Q: What chemical problem does this site pose for a binder?

A: The target is a Cdc6 C-terminal domain-containing protein, possibly just one domain of it. The mostly helical site sets nonpolar isoleucines, phenylalanines and prolines beside positively charged arginines and lysines, so a binder must cover greasy surface while accommodating charge. All structures and binding effects here are computed, and none has been tested experimentally.

Q: The target sequence is: MDAIKLKRYVIMELIEKKAGDMQNPKVAVPHSEIILNELRTLPIHSKLVLCACIRLFSKDSSAKVTPMNVFTEYKKLVAKYNVNWLSIGKVTEHIKELEMLGFLKCTYPRMGRHQIRYVLIPEPFEIPRYIEVLREDFGKV

The starting binder, a 115-residue nanobody, is: QVQLVESGGGLVQAGGSLRLSCAASGFTSNPRYMYWYRQAPGKEREWVAAIYKNSVRAEYADSVKGRFTISRDNAKNTVYLQMNSLKPEDTAVYYCYVYYDDDYWGQGTQVTVSA

Predicted structure:
Amino acid sequence: MDAIKLKRYVIMELIEKKAGDMQNPKVAVPHSEIILNELRTLPIHSKLVLCACIRLFSKDSSAKVTPMNVFTEYKKLVAKYNVNWLSIGKVTEHIKELEMLGFLKCTYPRMGRHQIRYVLIPEPFEIPRYIEVLREDFGKV
Amino acid sequence: QVQLVESGGGLVQAGGSLRLSCAASGFTSNPRYMYWYRQAPGKEREWVAAIYKNSVRAEYADSVKGRFTISRDNAKNTVYLQMNSLKPEDTAVYYCYVYYDDDYWGQGTQVTVSA
């Protein structure tokens, strides 16, 4: 089991345990707090990829977002924070990992003969909370 | 310059209703998401509601579901919060919030619900 799948498995077990504890509210931990704590522990490049997605989605409400769009924005952030940048292939792996953890969702609509990957944030009401967590590392998202 | 200006707050008895407005200006395109938050004295600011640009999708905190309705008029670049069946626990300063290229907060509007 790779590290991301193990991490997701641990999160799902904690959520399931806390759902049982929700019948005893004195010990309950909100589901969203478990997910936000998981975000805090992600690698810096995963966090930068999520930052790139948030910036793209917040500014352009009509545009579809592709992994290439994410990569372009990611490079701006890496340069801003003086961090060594990853290849587009590695950035795409981080997109997949973020999707597995529930921070991103990919869709694959057909465009003529081609299948196009689009990236979205499935829980947009959580975006301001993601920003608060990401500020712990980066200051401004 | 981006501005968010809230209005519609006031004093109301429990069980009453208020409608808040947030007029947004200075954005080059419509923000994808607009939010209402609130902050009671001595407490942390908490999320209340969010609305997507198409005005069909809205999300609510559990404490306000069924009582509050968020809506959006994209032509006026204005978001609304209809608050019904108000409780003393709803007493707070209500803030409009947008993330666009930075965080933008309105000045807040006071809502006071008396028993």
């Amino acid at each position: 089991m790779d590290a991301i799948k193990l991490k997701r498995y641990v999160i799902m077990e904690l959520i399931e345990k806390k759902a049982g504890d929700m019948q005893n509210p004195k010990v309950a931990v909100p589901h969203s707090e478990i997910i936000l704590n998981e975000l805090r522990t992600l690698p810096i490049h995963s966090k930068l990829v999520l930052c790139a997605c948030i910036r793209l989605f917040s500014k352009d409400s009509s545009a579809k977002v592709t992994p290439m769009n994410v990569f372009t924005e990611y490079k701006k952030l890496v340069a801003k924070y003086n961090v060594n940048w990853l290849s587009i292939g590695k950035v795409t792996e981080h997109i997949k990992e973020l999707e597995m953890l529930g921070f991103l969702k990919c869709t694959y609509p057909r465009m003529g003969r081609h299948q196009i990957r689009y990236v979205l944030i499935p829980e947009p009401f959580e975006i301001p909370r993601y920003i608060e967590v990401l500020r712990e590392d980066f200051g401004k998202v | 310059q981006v501005q968010l200006v809230e209005s519609g707050g006031g004093l109301v008895q429990a069980g009453g209703s208020l409608r808040l407005s947030c007029a947004a200006s200075g954005f080059t395109s419509n923000p994808r998401y607009m939010y209402w938050y609130r902050q009671a004295p001595g407490k942390e600011r908490e999320w209340v509601a969010a609305i997507y640009k198409n005005s069909v999708r809205a999300e609510y905190a559990d404490s306000v579901k069924g009582r509050f309705t968020i809506s959006r008029d994209n032509a006026k670049n204005t978001v609304y919060l209809q608050m019904n069946s108000l409780k003393p626990e709803d007493t707070a300063v209500y803030y409009c919030y947008v993330y666009y290229d930075d965080d933008y907060w309105g000045q807040g509007t006071q809502v006071t619900v008396s028993a």

With each chain numbered sequentially, rather than by an antibody scheme, what happens in the opening round, p.Tyr97Asp?

A: The modelled interface deteriorates sharply. The binder's Tyr97, in the CDR3 loop, rests against the target's Pro128, and with aspartate the nanobody has no reliable placement. Aromatic rings pair well with proline, whereas a short, charged side chain probably covers little and is costly to bury. The starting sequence remains the working design.

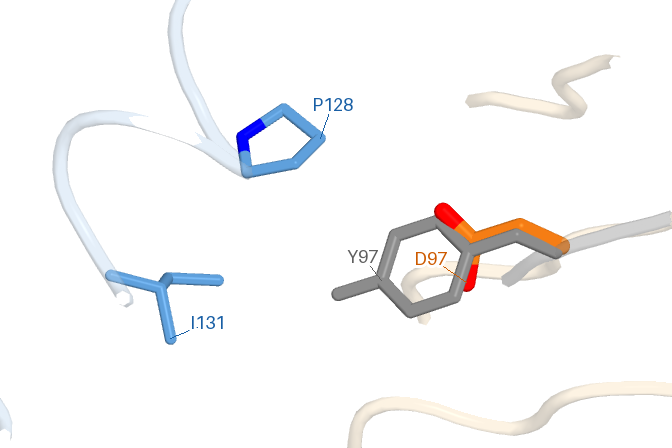
The p.Tyr97Asp variant is laid onto the earlier pose near target Pro128 and Ile131, with the old side chain gray, the new one orange and target residues blue. Dashes in these pictures mark polar contacts in a single prediction; some don't hold up in repeat predictions, and the text doesn't count them.

Q: What about p.Tyr100Phe + p.Asp103Pro, both in CDR3?

A: The pair ranks higher and enters the working design. Phe100 lies against the target's Lys59, as the tyrosine did. Pro103 gives up the aspartate's salt bridge to target Arg135 but still touches that residue. Meanwhile, the binder's unedited Asp101 gains salt bridges to target Arg55 and Lys59. Proline may hold the loop in a shape that presents Asp101 well, though neither edit can be credited separately.

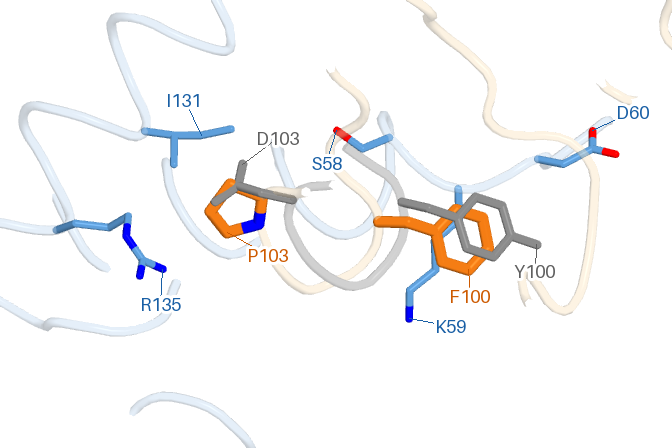
The edits p.Tyr100Phe + p.Asp103Pro are shown with target Ser58, Lys59, Asp60, Ile131 and Arg135.

Q: How does the neighboring edit p.Asp101Trp fare?

A: It is predicted to bind much more weakly and is dropped. Asp101 offers a negative charge to the target's Arg55 and Lys59, while the tryptophan variant cannot be positioned with confidence. An indole ring can associate with positive side chains, but here it apparently makes a poor substitute for a compact carboxylate.

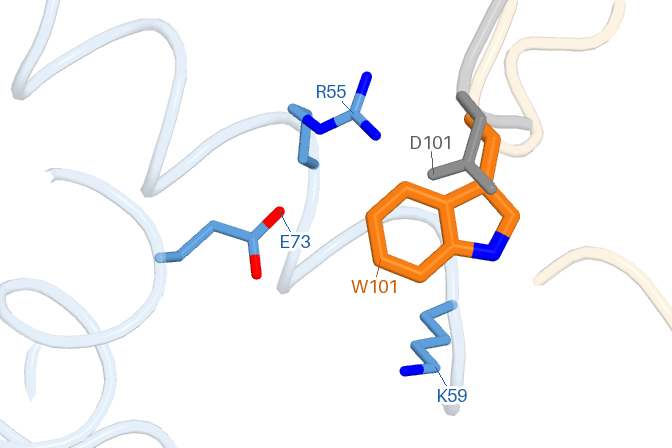
The edit p.Asp101Trp is shown with target Arg55, Lys59 and Glu73.

Q: And p.Tyr97Met + p.Pro103Tyr in CDR3?

A: This combination ranks far lower, so the working design stands. Tyr97 meets the target's Pro128 and Pro103 meets its Arg135, but after the edits the binding arrangement is uncertain. Losing the flat ring at 97, the backbone constraint at 103, or both could be responsible.

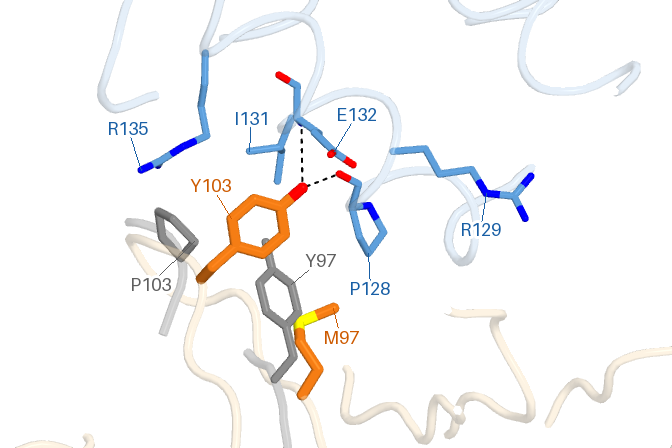
The edits p.Tyr97Met + p.Pro103Tyr are shown with target Pro128, Arg129, Ile131, Glu132 and Arg135.

Q: What does p.Ala50Leu do in CDR2?

A: The modelled interface improves, and Leu50 is carried forward. Alanine makes no consistent contact with the target, whereas leucine reaches its Pro124 and Phe125. The longer hydrocarbon side chain probably fills space beside this nonpolar patch. The gain comes despite the loss of a hydrogen bond between the backbones of binder Arg32 and target Ser58.

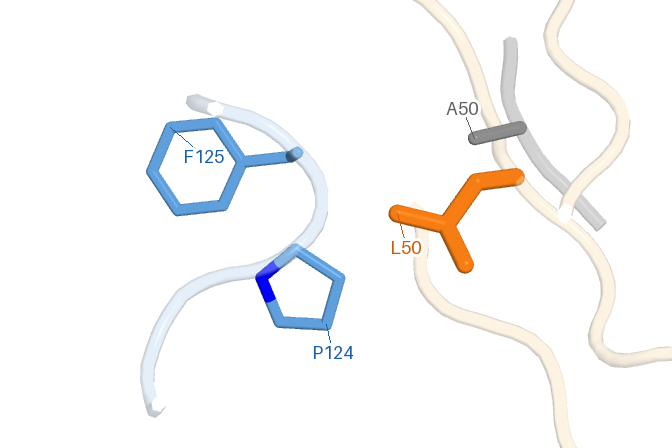
The edit p.Ala50Leu is shown with target Pro124 and Phe125.

Q: Back in CDR3, what follows from p.Tyr99Leu?

A: By the model, this variant is much less likely to bind, and Tyr99 stays. The tyrosine nestles against the target's Ile54, Ser58 and Ile131 and hydrogen-bonds to the backbone of its Val141. With leucine, no dependable complex emerges. Leucine is hydrophobic too, but it is shorter and has no hydroxyl, so it probably cannot both fill this space and reach a polar partner.

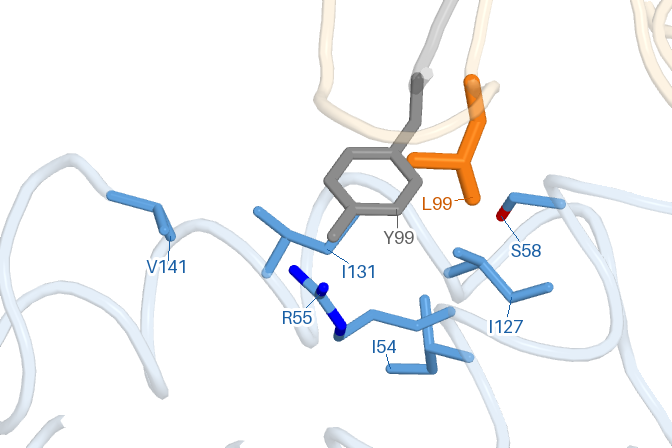
The edit p.Tyr99Leu is shown with target Ile54, Arg55, Ser58, Ile127, Ile131 and Val141.

Q: What is the effect of p.Ser29Thr in CDR1?

A: The ranking is essentially unchanged, and the working design keeps serine. Either side chain only grazes the target's Lys59, so an added methyl group seems to have little to work with. The backbone hydrogen bond between binder Arg32 and target Ser58 returns, without evident benefit.

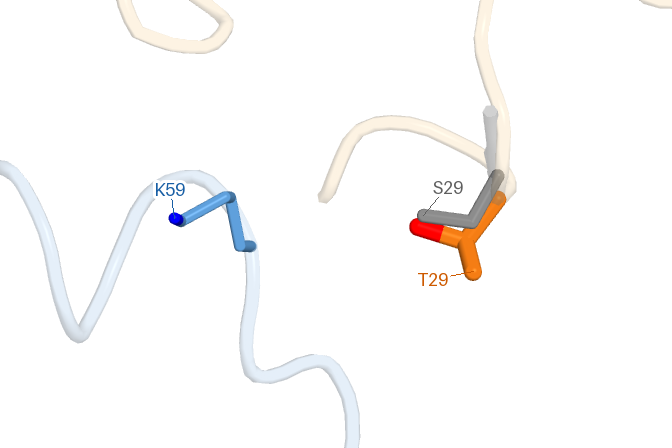
The edit p.Ser29Thr is shown with target Lys59.

Q: How about p.Leu50Tyr + p.Glu59Asp in CDR2?

A: Predicted binding is far weaker, and both edits are set aside. Leu50 sits against the target's Pro124 and Phe125, which the binder's Glu59 only brushes. The variant has no trustworthy orientation on the target. Tyrosine may be too bulky for the space leucine occupies, but the shortened acid at 59 could also contribute.

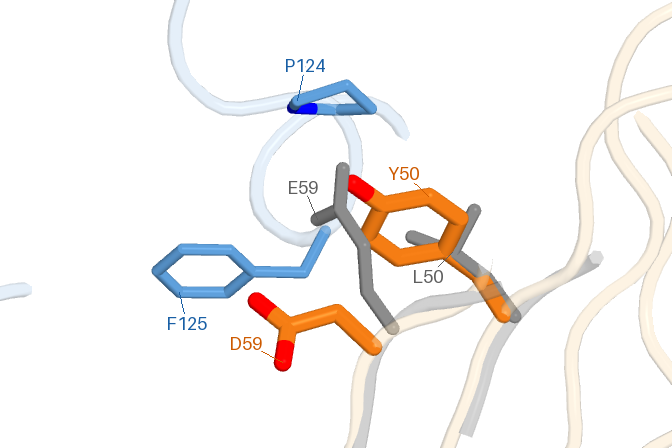
The edits p.Leu50Tyr + p.Glu59Asp are shown with target Pro124 and Phe125.

Q: Where does p.Tyr35Leu in CDR1 leave the design?

A: It ranks much lower, so Tyr35 is retained. This tyrosine contacts the target's Pro124, Phe125 and Pro128 and hydrogen-bonds to the backbone of Pro124. With leucine, the model cannot settle on how the proteins meet. The likely reason is that leucine supplies neither a broad aromatic face for the target's rings nor a hydrogen-bond donor.

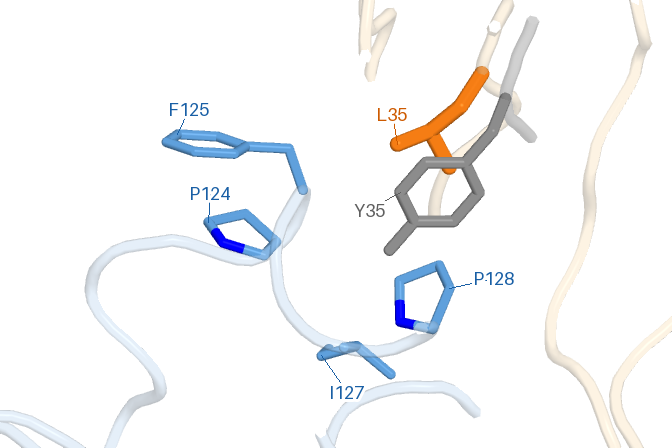
The edit p.Tyr35Leu is shown with target Pro124, Phe125, Ile127 and Pro128.

Q: What happens with p.Tyr97Gln in CDR3?

A: The modelled interface deteriorates badly, and the edit is discarded. Tyrosine's contact with the target's Pro128 again gives way to an ill-defined complex. Glutamine is neutral, so charge alone is unlikely to explain the earlier aspartate result. Aspartate, glutamine and methionine, the last seen only alongside another edit, all lack a ring, which suggests that Pro128 prefers an aromatic partner.

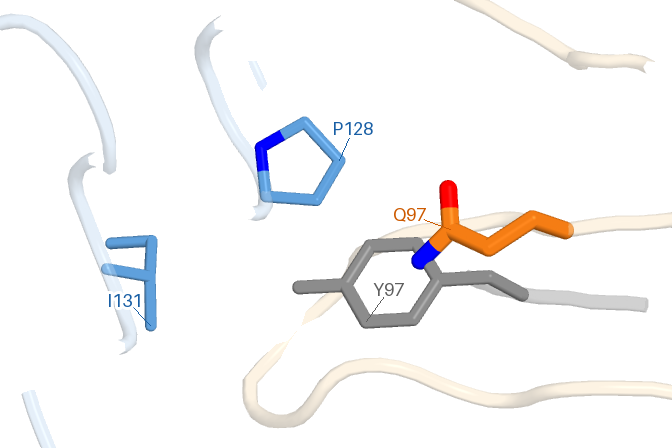
The edit p.Tyr97Gln is shown with target Pro128 and Ile131.

Q: What comes of p.Tyr52Gln + p.Tyr99Ile, in CDR2 and CDR3?

A: The pair is predicted to bind far more weakly and is not kept. Gln52 loses the tyrosine's contact with target Pro124. Ile99 still touches target Ser58 and Ile131, but loses Ile54 and the hydrogen bond to Val141. The binder's Asp101 also loses its salt bridge to target Arg55.

Binder Ser29, Asn30 and Lys53 pick up contacts with target Asp60, Lys53 leaving Ser61, but these apparently do not compensate. The result fits the leucine round at 99, although the edit at 52 may share the responsibility.

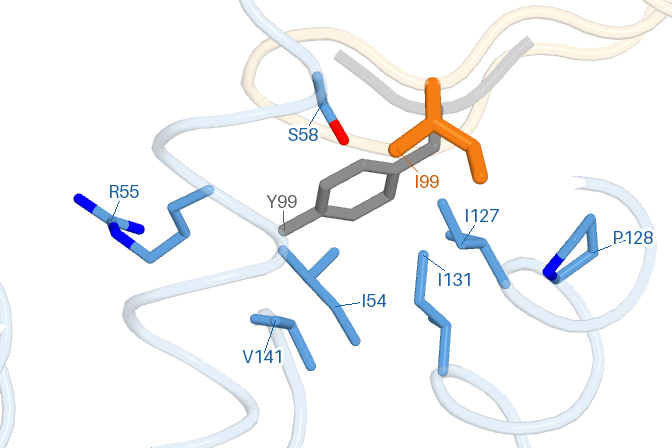
The edit p.Tyr99Ile is shown with target Ile54, Arg55, Ser58, Ile127, Pro128, Ile131 and Val141.

Q: And p.Arg32Asp + p.Lys53Phe, in CDR1 and CDR2?

A: The ranking falls steeply, leaving the working design as it is. Arg32 lies against the target's Phe57 and hydrogen-bonds to the backbone of its Asp60. Asp32 instead meets target Lys59, Asp60 and Ser61 and bonds to the backbones of the latter two, but brings its negative charge close to that of Asp60. Phe53 loses the lysine's contact with Ser61.

Elsewhere, binder Tyr33 gains contacts with target Phe57 and Ser61, and binder Tyr37 bonds to the backbone of target Phe125. Charge repulsion plausibly outweighs these additions, though the two edits cannot be disentangled.

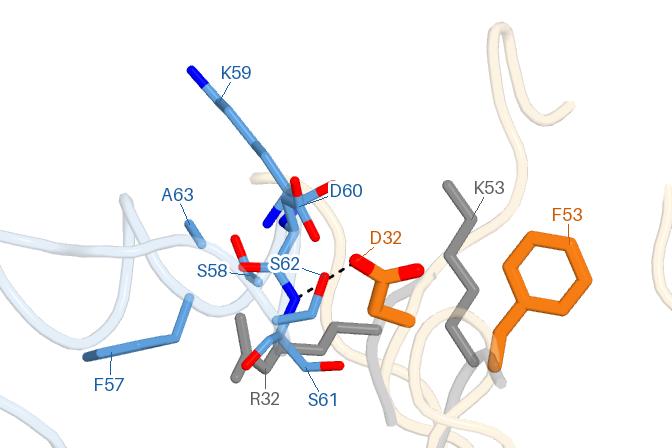
The edits p.Arg32Asp + p.Lys53Phe are shown with the target stretch from Phe57 to Ala63, including Asp60.

Q: How does p.Tyr99Met in CDR3 compare?

A: The model makes binding much less likely, so tyrosine remains. Its contacts with target Ile54, Ser58 and Ile131 and its bond to Val141 are replaced by no clear binding mode. Methionine is long and flexible, yet like leucine and isoleucine it lacks both ring and hydroxyl. These variants do not reveal which feature matters more.

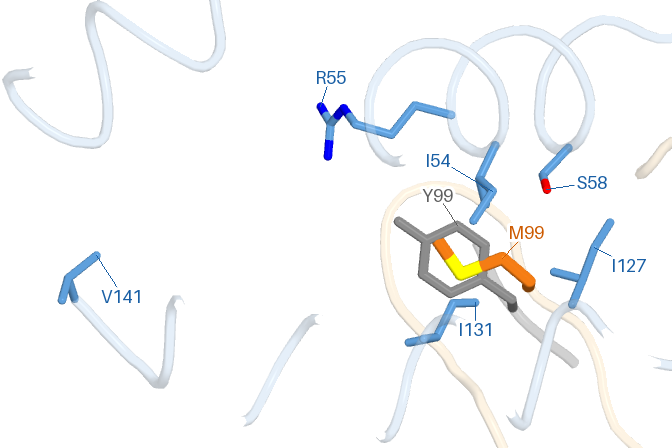
The edit p.Tyr99Met is shown with target Ile54, Arg55, Ser58, Ile127, Ile131 and Val141.

Q: What does p.Tyr33Phe do in CDR1?

A: It is predicted to bind more tightly and joins the working design. Phe33 keeps the tyrosine's contacts with target Pro124 and Ile127 and adds Phe57. Removing the hydroxyl may let the ring settle more fully among these nonpolar neighbors. Binder Arg32 also regains contact and its backbone hydrogen bond with target Ser58, although that bond brought no clear gain with p.Ser29Thr.

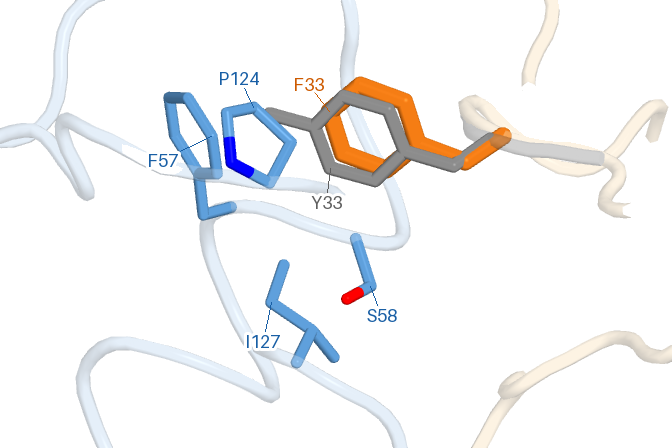
The edit p.Tyr33Phe is shown with target Phe57, Ser58, Pro124 and Ile127.

Q: And p.Leu50Arg in CDR2?

A: The modelled interface deteriorates severely, and leucine stays. Leu50 covers the target's Pro124 and Phe125, while the arginine variant has no convincing docked position. A long, charged side chain probably suits this nonpolar spot poorly. Together with the alanine and tyrosine variants, this points toward a medium-sized hydrophobic residue.

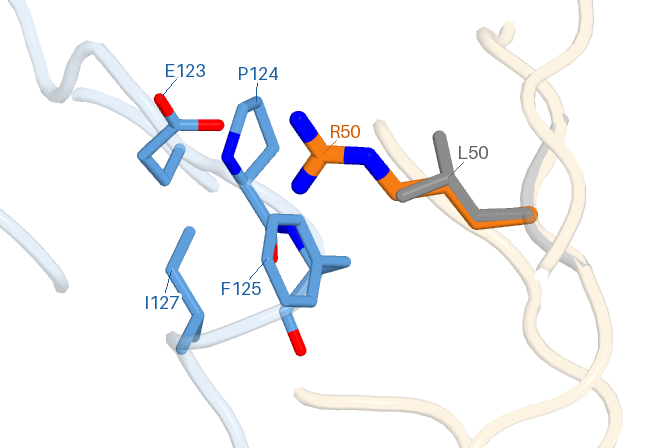
The p.Leu50Arg variant is laid onto the earlier pose near target Glu123, Pro124, Phe125 and Ile127.

Q: Which design comes out best overall?

A: The one carrying p.Tyr33Phe + p.Ala50Leu + p.Tyr100Phe + p.Asp103Pro. It ranks far higher than the start, and its interface is predicted with confidence.

Its sequence is: QVQLVESGGGLVQAGGSLRLSCAASGFTSNPRFMYWYRQAPGKEREWVALIYKNSVRAEYADSVKGRFTISRDNAKNTVYLQMNSLKPEDTAVYYCYVYFDDPYWGQGTQVTVSA

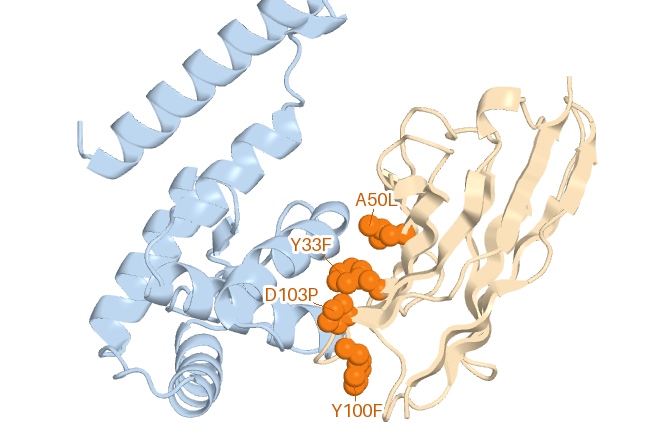
The final complex is shown with the target pale blue, the binder pale orange and the side chains that differ from the start as orange spheres.

Q: What does this target want from a binder?

A: The predictions favor aromatic and hydrophobic cover for the target's Pro124, Phe125 and Pro128. On the binder, that means tyrosines at 35 and 97, phenylalanine at 33 and leucine at 50, accompanied by the unedited framework residues Tyr37 and Trp47. Tyr99 supplies a ring beside target Ile54 and Ile131 and, like Tyr35, hydrogen-bonds to the target backbone.

For the charged surface, they favor binder Asp101 against target Arg55 and Lys59, in a loop carrying Phe100 and Pro103, where Asp102 pairs with target Arg135. Binder Arg32 and Lys53 contact the stretch from target Phe57 to Ser61.

They disfavor nonaromatic residues at binder positions 35, 97 and 99, tryptophan at 101 and arginine at 50. More tentatively, because the evidence comes from paired edits, they argue against a bulky ring at 50 or an acid at 32, close to the target's Asp60.